Substitutions in a nanobody designed against a Marivita protein

The target is the Halobacterial output domain-containing protein from Marivita.

Target sequence: MSECARTPVETSRCVIEAILRDLSDTYTGLDGGGIASITQDATWKYTVAIAREERLDLITYTVVLHDDGMVEITDRAKSTKSY

Starting nanobody (VHH), numbered sequentially along the chain: QVQLQESGGGSVQAGGSLTLSCAASGYTFSLFAFGWFRQAPGKENEGVAAISSSGGSTTYADSVKGRFTISRDNAKDTVYLRMNSLKPEDTAIYYCASARFRSDDPDDYDYWGQGTQVTVSS

All structures and outcomes described here are computed from models of the binding interface rather than measured.

The first mutant, S103T in CDR3, ranks worse than the starting nanobody, which serves as the initial template. Ser103 rests against target Lys78 and hydrogen bonds to its backbone, whereas Thr103 only grazes that residue. Contacts gained elsewhere, including a salt bridge from binder Arg100 to target Asp25, do not compensate. The extra methyl group may be hard to accommodate in this part of the loop.

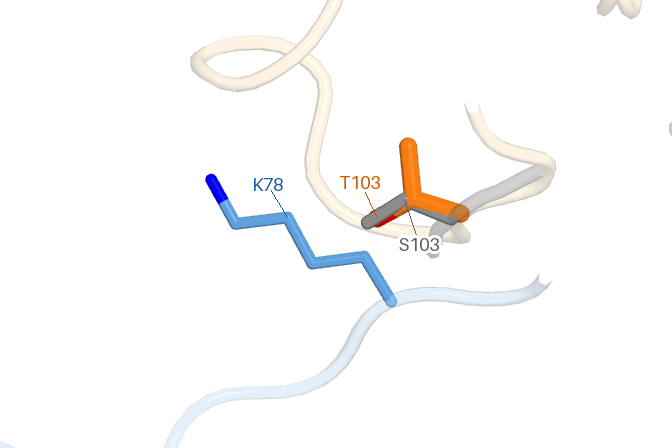
S103T beside target Lys78, with the old side chain in gray, the new one in orange and the target in blue. Only one of the repeated predictions is pictured each time, with dashes for its possible hydrogen bonds; the text counts only contacts that most of the models share.

R100E, also in CDR3, is computed to be strongly unfavorable. Arg100 lies near the like charge of target Arg76, so a charge reversal might seem helpful, yet the mutant cannot be placed reliably on the target. The nearby target helix carries Asp22 and Asp25, which may repel a glutamate more than Arg76 attracts it.

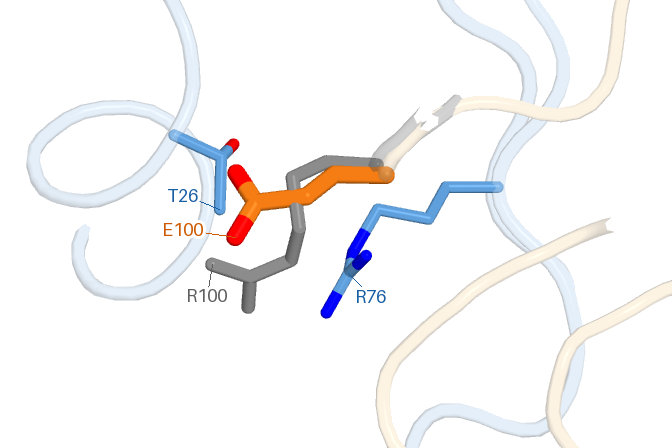
R100E with target Thr26 and Arg76.

For S52R in CDR2, the predicted effect is large and negative. Ser52 sits against target Asp75, a plausible partner for arginine, but no dependable bound arrangement emerges after the substitution. The position probably has too little room for so long a side chain.

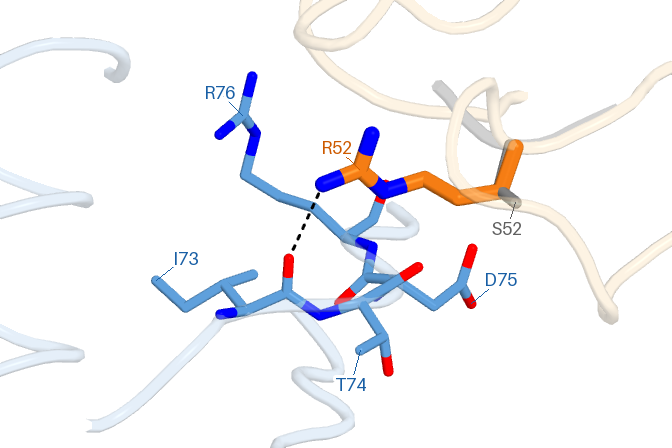
S52R with target Ile73, Thr74, Asp75 and Arg76.

The triple mutant L31I+F101G+D108I ranks far worse than the template. In CDR3, Phe101 normally nestles among target Thr26, Tyr27, Ile59, Arg76 and Lys78, and Asp108 forms a salt bridge with that lysine. Leu31 in CDR1 only brushes target Arg76. The mutant has no well-defined binding mode. Removing both an aromatic anchor and a charge pair is a likely cause, although the individual effects cannot be separated.

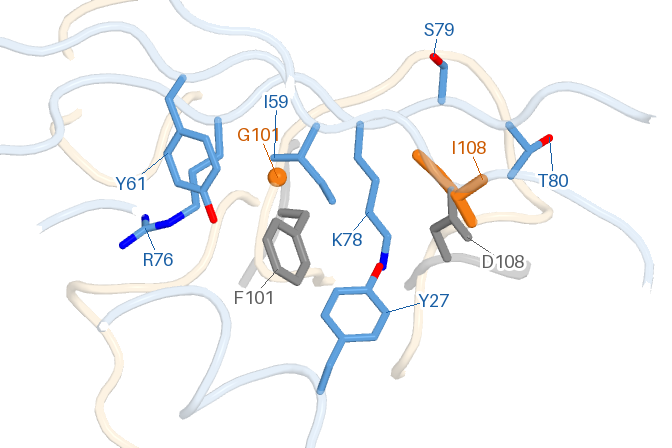
F101G and D108I with target residues including Tyr27, Ile59, Arg76 and Lys78.

F34M+G56R+R100Y is favored by the calculation and becomes the template. Where Gly56 in CDR2 makes no lasting contact, Arg56 forms a salt bridge with target Glu72 and lies against target Thr74. Tyr100 leans on Thr26 of the target helix, and its introduction removes the positive charge next to target Arg76. Position 34 in CDR1 has no persistent contact with either side chain. Elsewhere, the backbone of binder Leu31 gains a hydrogen bond to target Arg76, while binder Ser103 loses its bond to target Lys78. The new charge pair and the relief of repulsion could both contribute, but the gain belongs to the set as a whole.

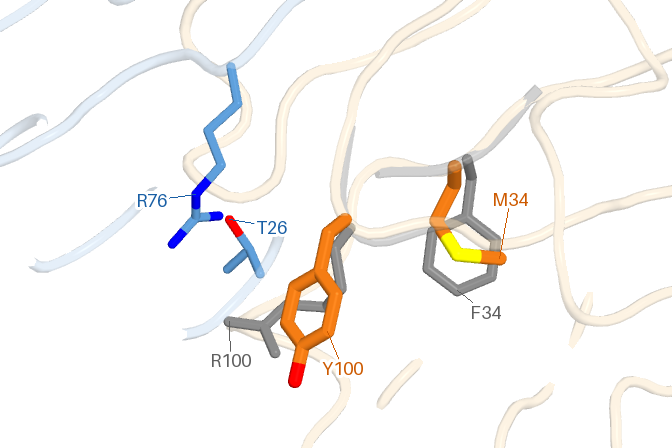
R100Y and F34M, shown with target Thr26 and Arg76.

Predicted affinity is much lower for R56K+Y100A+F101L. Lys56 still touches target Thr74 but lacks the salt bridge to Glu72. Ala100 gives up target Thr26 and makes only marginal contact with Arg76. Leu101 retains the target strand residues Ile59, Arg76 and Lys78 but no longer reaches Thr26 or Tyr27. Together, the smaller CDR3 side chains appear to release the helical side of the site.

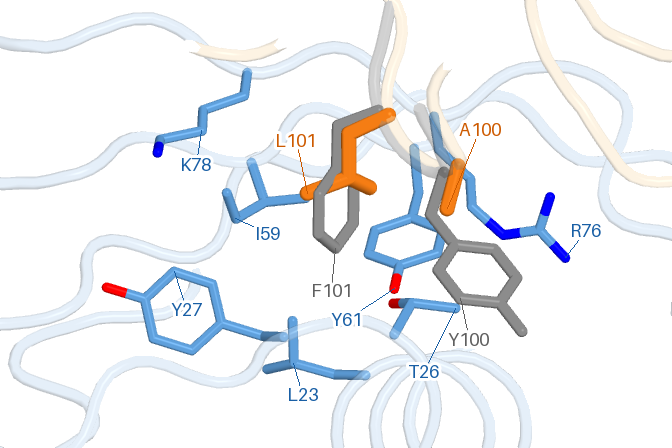
F101L and Y100A with target residues including Thr26, Tyr27, Ile59 and Arg76.

The single substitution Y100D is strongly disfavored by the calculation. The ring that lies on target Thr26 is removed, and the position of the nanobody becomes uncertain. Since glutamate fares similarly, position 100 seems to tolerate negative charge poorly, despite the proximity of target Arg76.

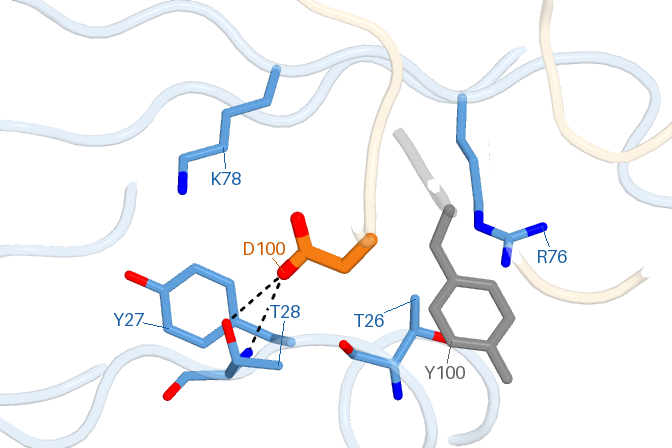
Y100D with target Thr26, Tyr27, Thr28, Arg76 and Lys78.

R102I+S103D+D108E, all within CDR3, has a strongly negative predicted effect. In the template, Arg102 forms a salt bridge with target Asp75, contacts Ala77 and pairs its backbone with those of Arg76 and Lys78, much as a neighboring β-strand would. Binder Asp108 pairs with the charge of target Lys78, which Ser103 now only skims. No credible complex is obtained for the mutant. Loss of the arginine's interactions is a reasonable explanation, but the altered acidic groups around the lysine may also matter.

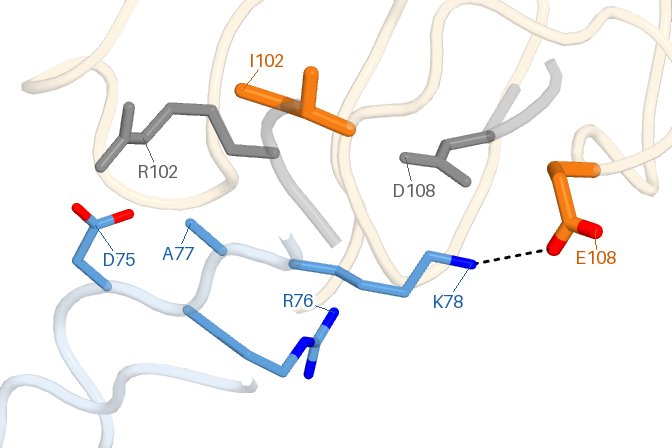
R102I and D108E with target Asp75, Arg76, Ala77 and Lys78.

S52Q+S57A+F101R ranks far worse. Both CDR2 serines contact target Asp75 in the template, where Ser52 also hydrogen bonds to the backbone of target Thr74. The model gives no trustworthy placement for the mutant. Arg101 would bring a positive charge between target Arg76 and Lys78, in the space that the phenyl ring fills, and Gln52 may add crowding in CDR2.

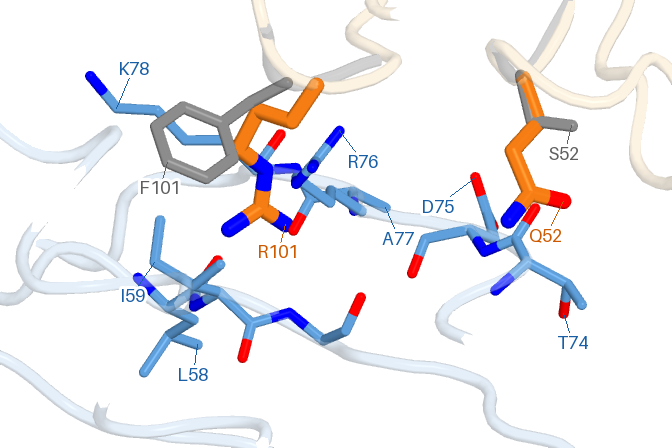
F101R and S52Q laid onto the template's pose, with target residues including Ile59, Thr74, Asp75, Arg76 and Lys78.

A99S in CDR3 is computed to be favorable and is carried into the template. Neither alanine nor serine makes a sustained contact with the target, so the contacts do not explain the gain. An indirect effect on the conformation of the adjoining binder residues 100 to 102 is possible.

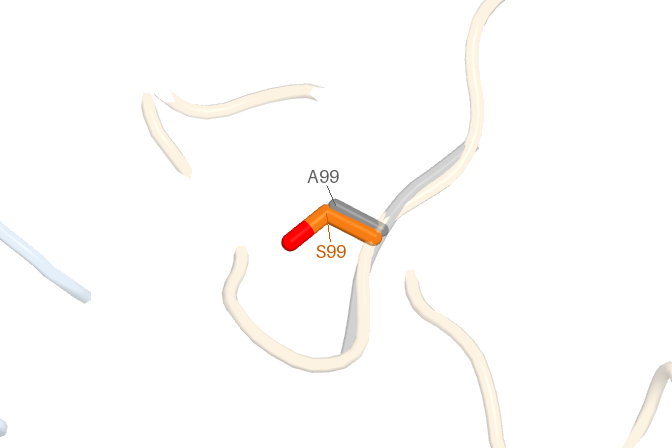
A99S, with no target residue close enough to be drawn.

With S103N, predicted affinity is lower. Asn103 lies more fully against target Lys78 than serine does, so the added contact does not account for the result. Taken with S103T, this suggests that the loop prefers a small side chain here.

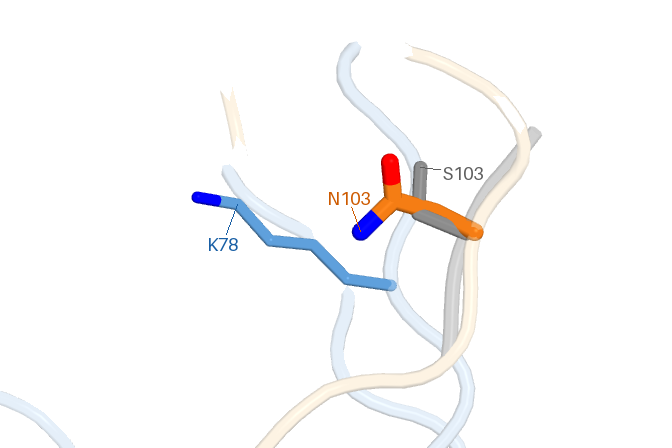
S103N beside target Lys78.

The calculation strongly disfavors S54A+Y100L+R102K. Ser54 in CDR2 contacts target Thr74 and hydrogen bonds to its backbone, which an alanine side chain cannot do. The other substitutions remove the aromatic ring on target Thr26 and replace the guanidinium group paired with target Asp75. The bound geometry is unresolved, so retaining a positive charge at binder position 102 is not sufficient in this combination.

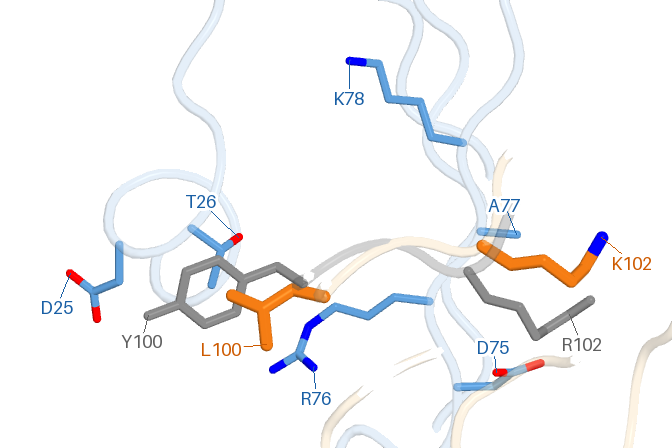
R102K and Y100L with target residues including Thr26, Asp75, Arg76 and Lys78.

S57T is computed to be essentially neutral, and the template keeps serine. Both side chains rest on target Asp75. The added methyl group appears to be tolerated at this CDR2 position without supplying a new interaction.

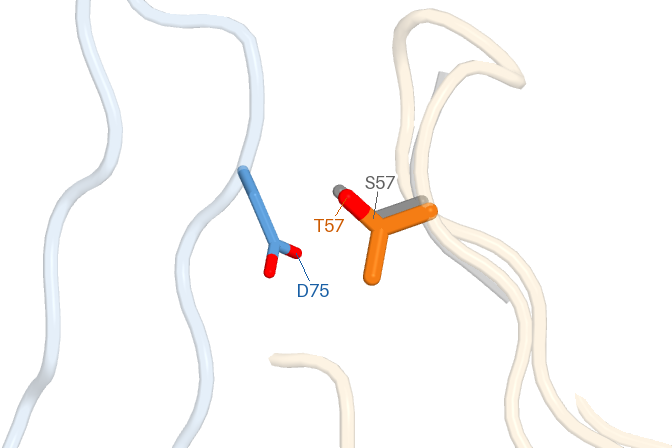
S57T beside target Asp75.

For S57W+F101R+S103D, the predicted effect is strongly negative. The substitutions put a bulky ring next to target Asp75, a cation in the site occupied by binder Phe101 and an acid near target Lys78, and no reliable complex results. Every mutant so far that replaces Phe101 ranks far worse, which is consistent with an anchoring role, although each also carries other changes.

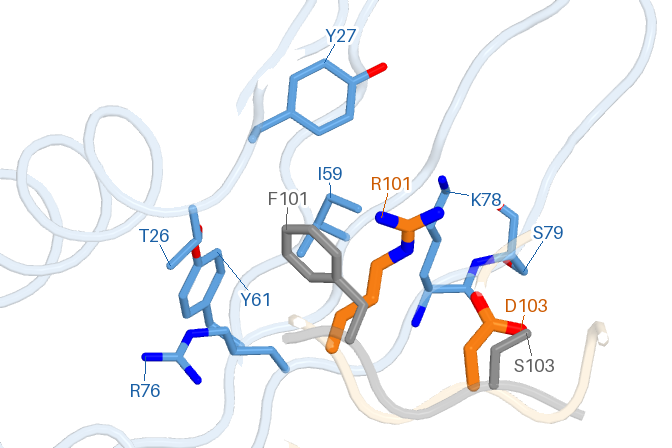
F101R and S103D laid onto the template's pose, with target residues including Thr26, Tyr27, Ile59, Arg76 and Lys78.

S53A+R56N+S57A ranks about level with the template and is not retained. Ala53 loses the serine's faint contact with target Arg76, Asn56 loses the salt bridge to target Glu72 and scarcely reaches Thr74, and Ala57 stays against target Asp75. Binder Ser52 also loses its hydrogen bond to target Thr74, and Ser54 no longer lies closely against that residue. The contacts do not explain why these losses cost so little, but the result suggests that the Arg56 salt bridge is dispensable.

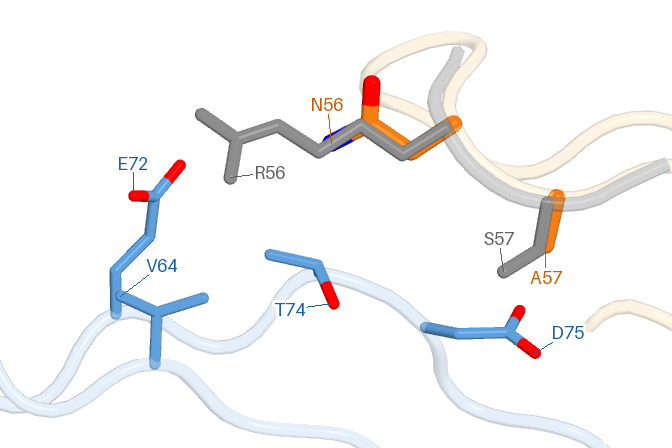
R56N and S57A with target Val64, Glu72, Thr74 and Asp75.

R56G+R102P+S103T is computed to be highly unfavorable. It removes the arginines that pair with target Glu72 and Asp75 and leaves the nanobody without a clear docking position. Proline also lacks an amide hydrogen and restricts the main chain, so Pro102 would probably disrupt the backbone pairing with target Arg76 and Lys78. S103T, unfavorable alone in the starting nanobody, may add to the penalty.

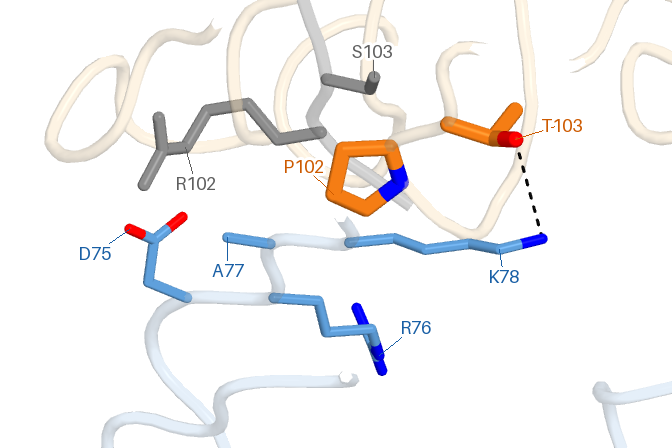
R102P and S103T with target Asp75, Arg76, Ala77 and Lys78.

Y100L on its own ranks worse than the template. Leu100 preserves the contact with target Thr26, and its backbone forms a hydrogen bond to target Arg76, so no lost contact accounts for the drop. The broad ring or the hydroxyl of tyrosine presumably suits this partly polar surface better than an aliphatic group does.

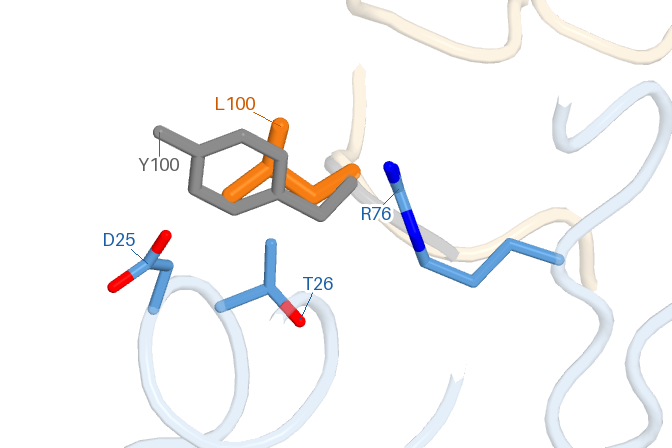
Y100L with target Asp25, Thr26 and Arg76.

Predicted affinity is higher with S53L, which joins the template. Ser53 in CDR2 makes only glancing contact with target Arg76, whereas Leu53 lies across target Thr74 and Asp75. The backbone of binder Tyr100 also gains a hydrogen bond to target Arg76. Leucine likely covers a stretch of the target strand that serine and alanine are too short to reach.

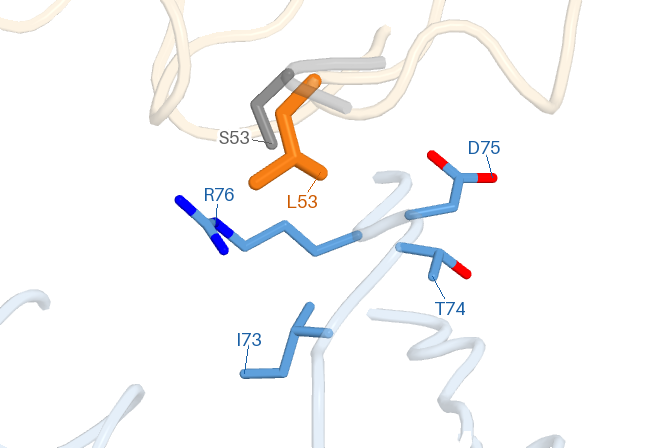
S53L with target Ile73, Thr74, Asp75 and Arg76.

S52R, now made in the template containing Leu53, is strongly disfavored by the calculation. Arg52 forms a salt bridge with target Asp75, and binder Leu53 gains a main-chain hydrogen bond with target Thr74. However, the hydrogen bonds from binder positions 52 and 54 to the Thr74 backbone disappear, Leu53 leaves target Asp75, and Arg56 leaves target Thr74. The long side chain appears to obtain its charge pair by displacing the rest of CDR2, in keeping with the crowding inferred for this substitution earlier.

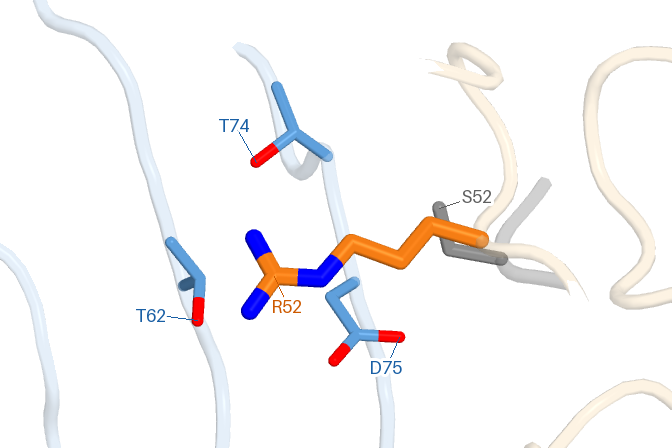
S52R with target Thr62, Thr74 and Asp75.

The best design overall is F34M+S53L+G56R+A99S+R100Y, which ranks far better than the starting nanobody and has a confidently predicted interface.

Final sequence: QVQLQESGGGSVQAGGSLTLSCAASGYTFSLFAMGWFRQAPGKENEGVAAISLSGRSTTYADSVKGRFTISRDNAKDTVYLRMNSLKPEDTAIYYCASSYFRSDDPDDYDYWGQGTQVTVSS

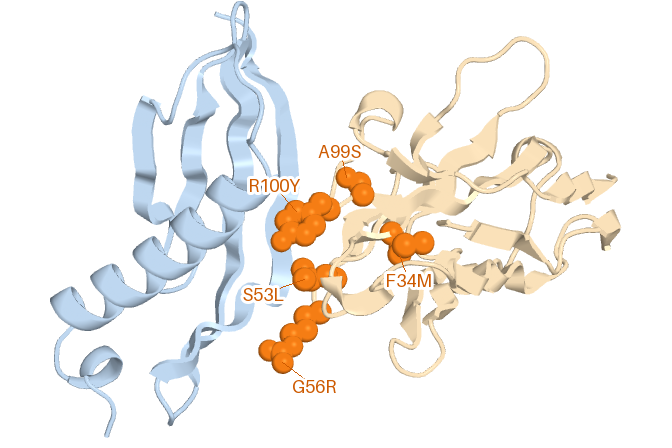
The whole final complex, with the target in pale blue, the binder in pale orange and the side chains that differ from the start as orange spheres.

The predictions favor a binder that follows the target strand from Thr74 to Lys78 while reaching the adjacent helix. In CDR3, they favor phenylalanine at 101 to span helix and strand, arginine at 102 for the salt bridge to target Asp75 alongside the backbone pairing, and aspartate at 108 opposite target Lys78. These roles are inferred from contacts and from mutants with several substitutions. Tyrosine is preferred at 100, where in the final model it lies against target Asp22, Thr26 and Arg76 and hydrogen bonds to Asp22 and Arg76. Serine is favored at the flanking binder positions 99 and 103, and CDR1 adds a backbone hydrogen bond from Leu31 to target Arg76.

In CDR2, the predictions favor small hydroxyl side chains at 52 and 54, which bond to the backbone of target Thr74, with leucine between them. Binder positions 56 and 57 appear more permissive, and in the final model Arg56 retains its contact with target Thr74 without the salt bridge to Glu72. The calculations argue against an acid at binder position 100, loss of the ring at 101, replacement of Arg102, larger residues at 103 and arginine at 52, even where a nearby target charge seems to invite the substitution.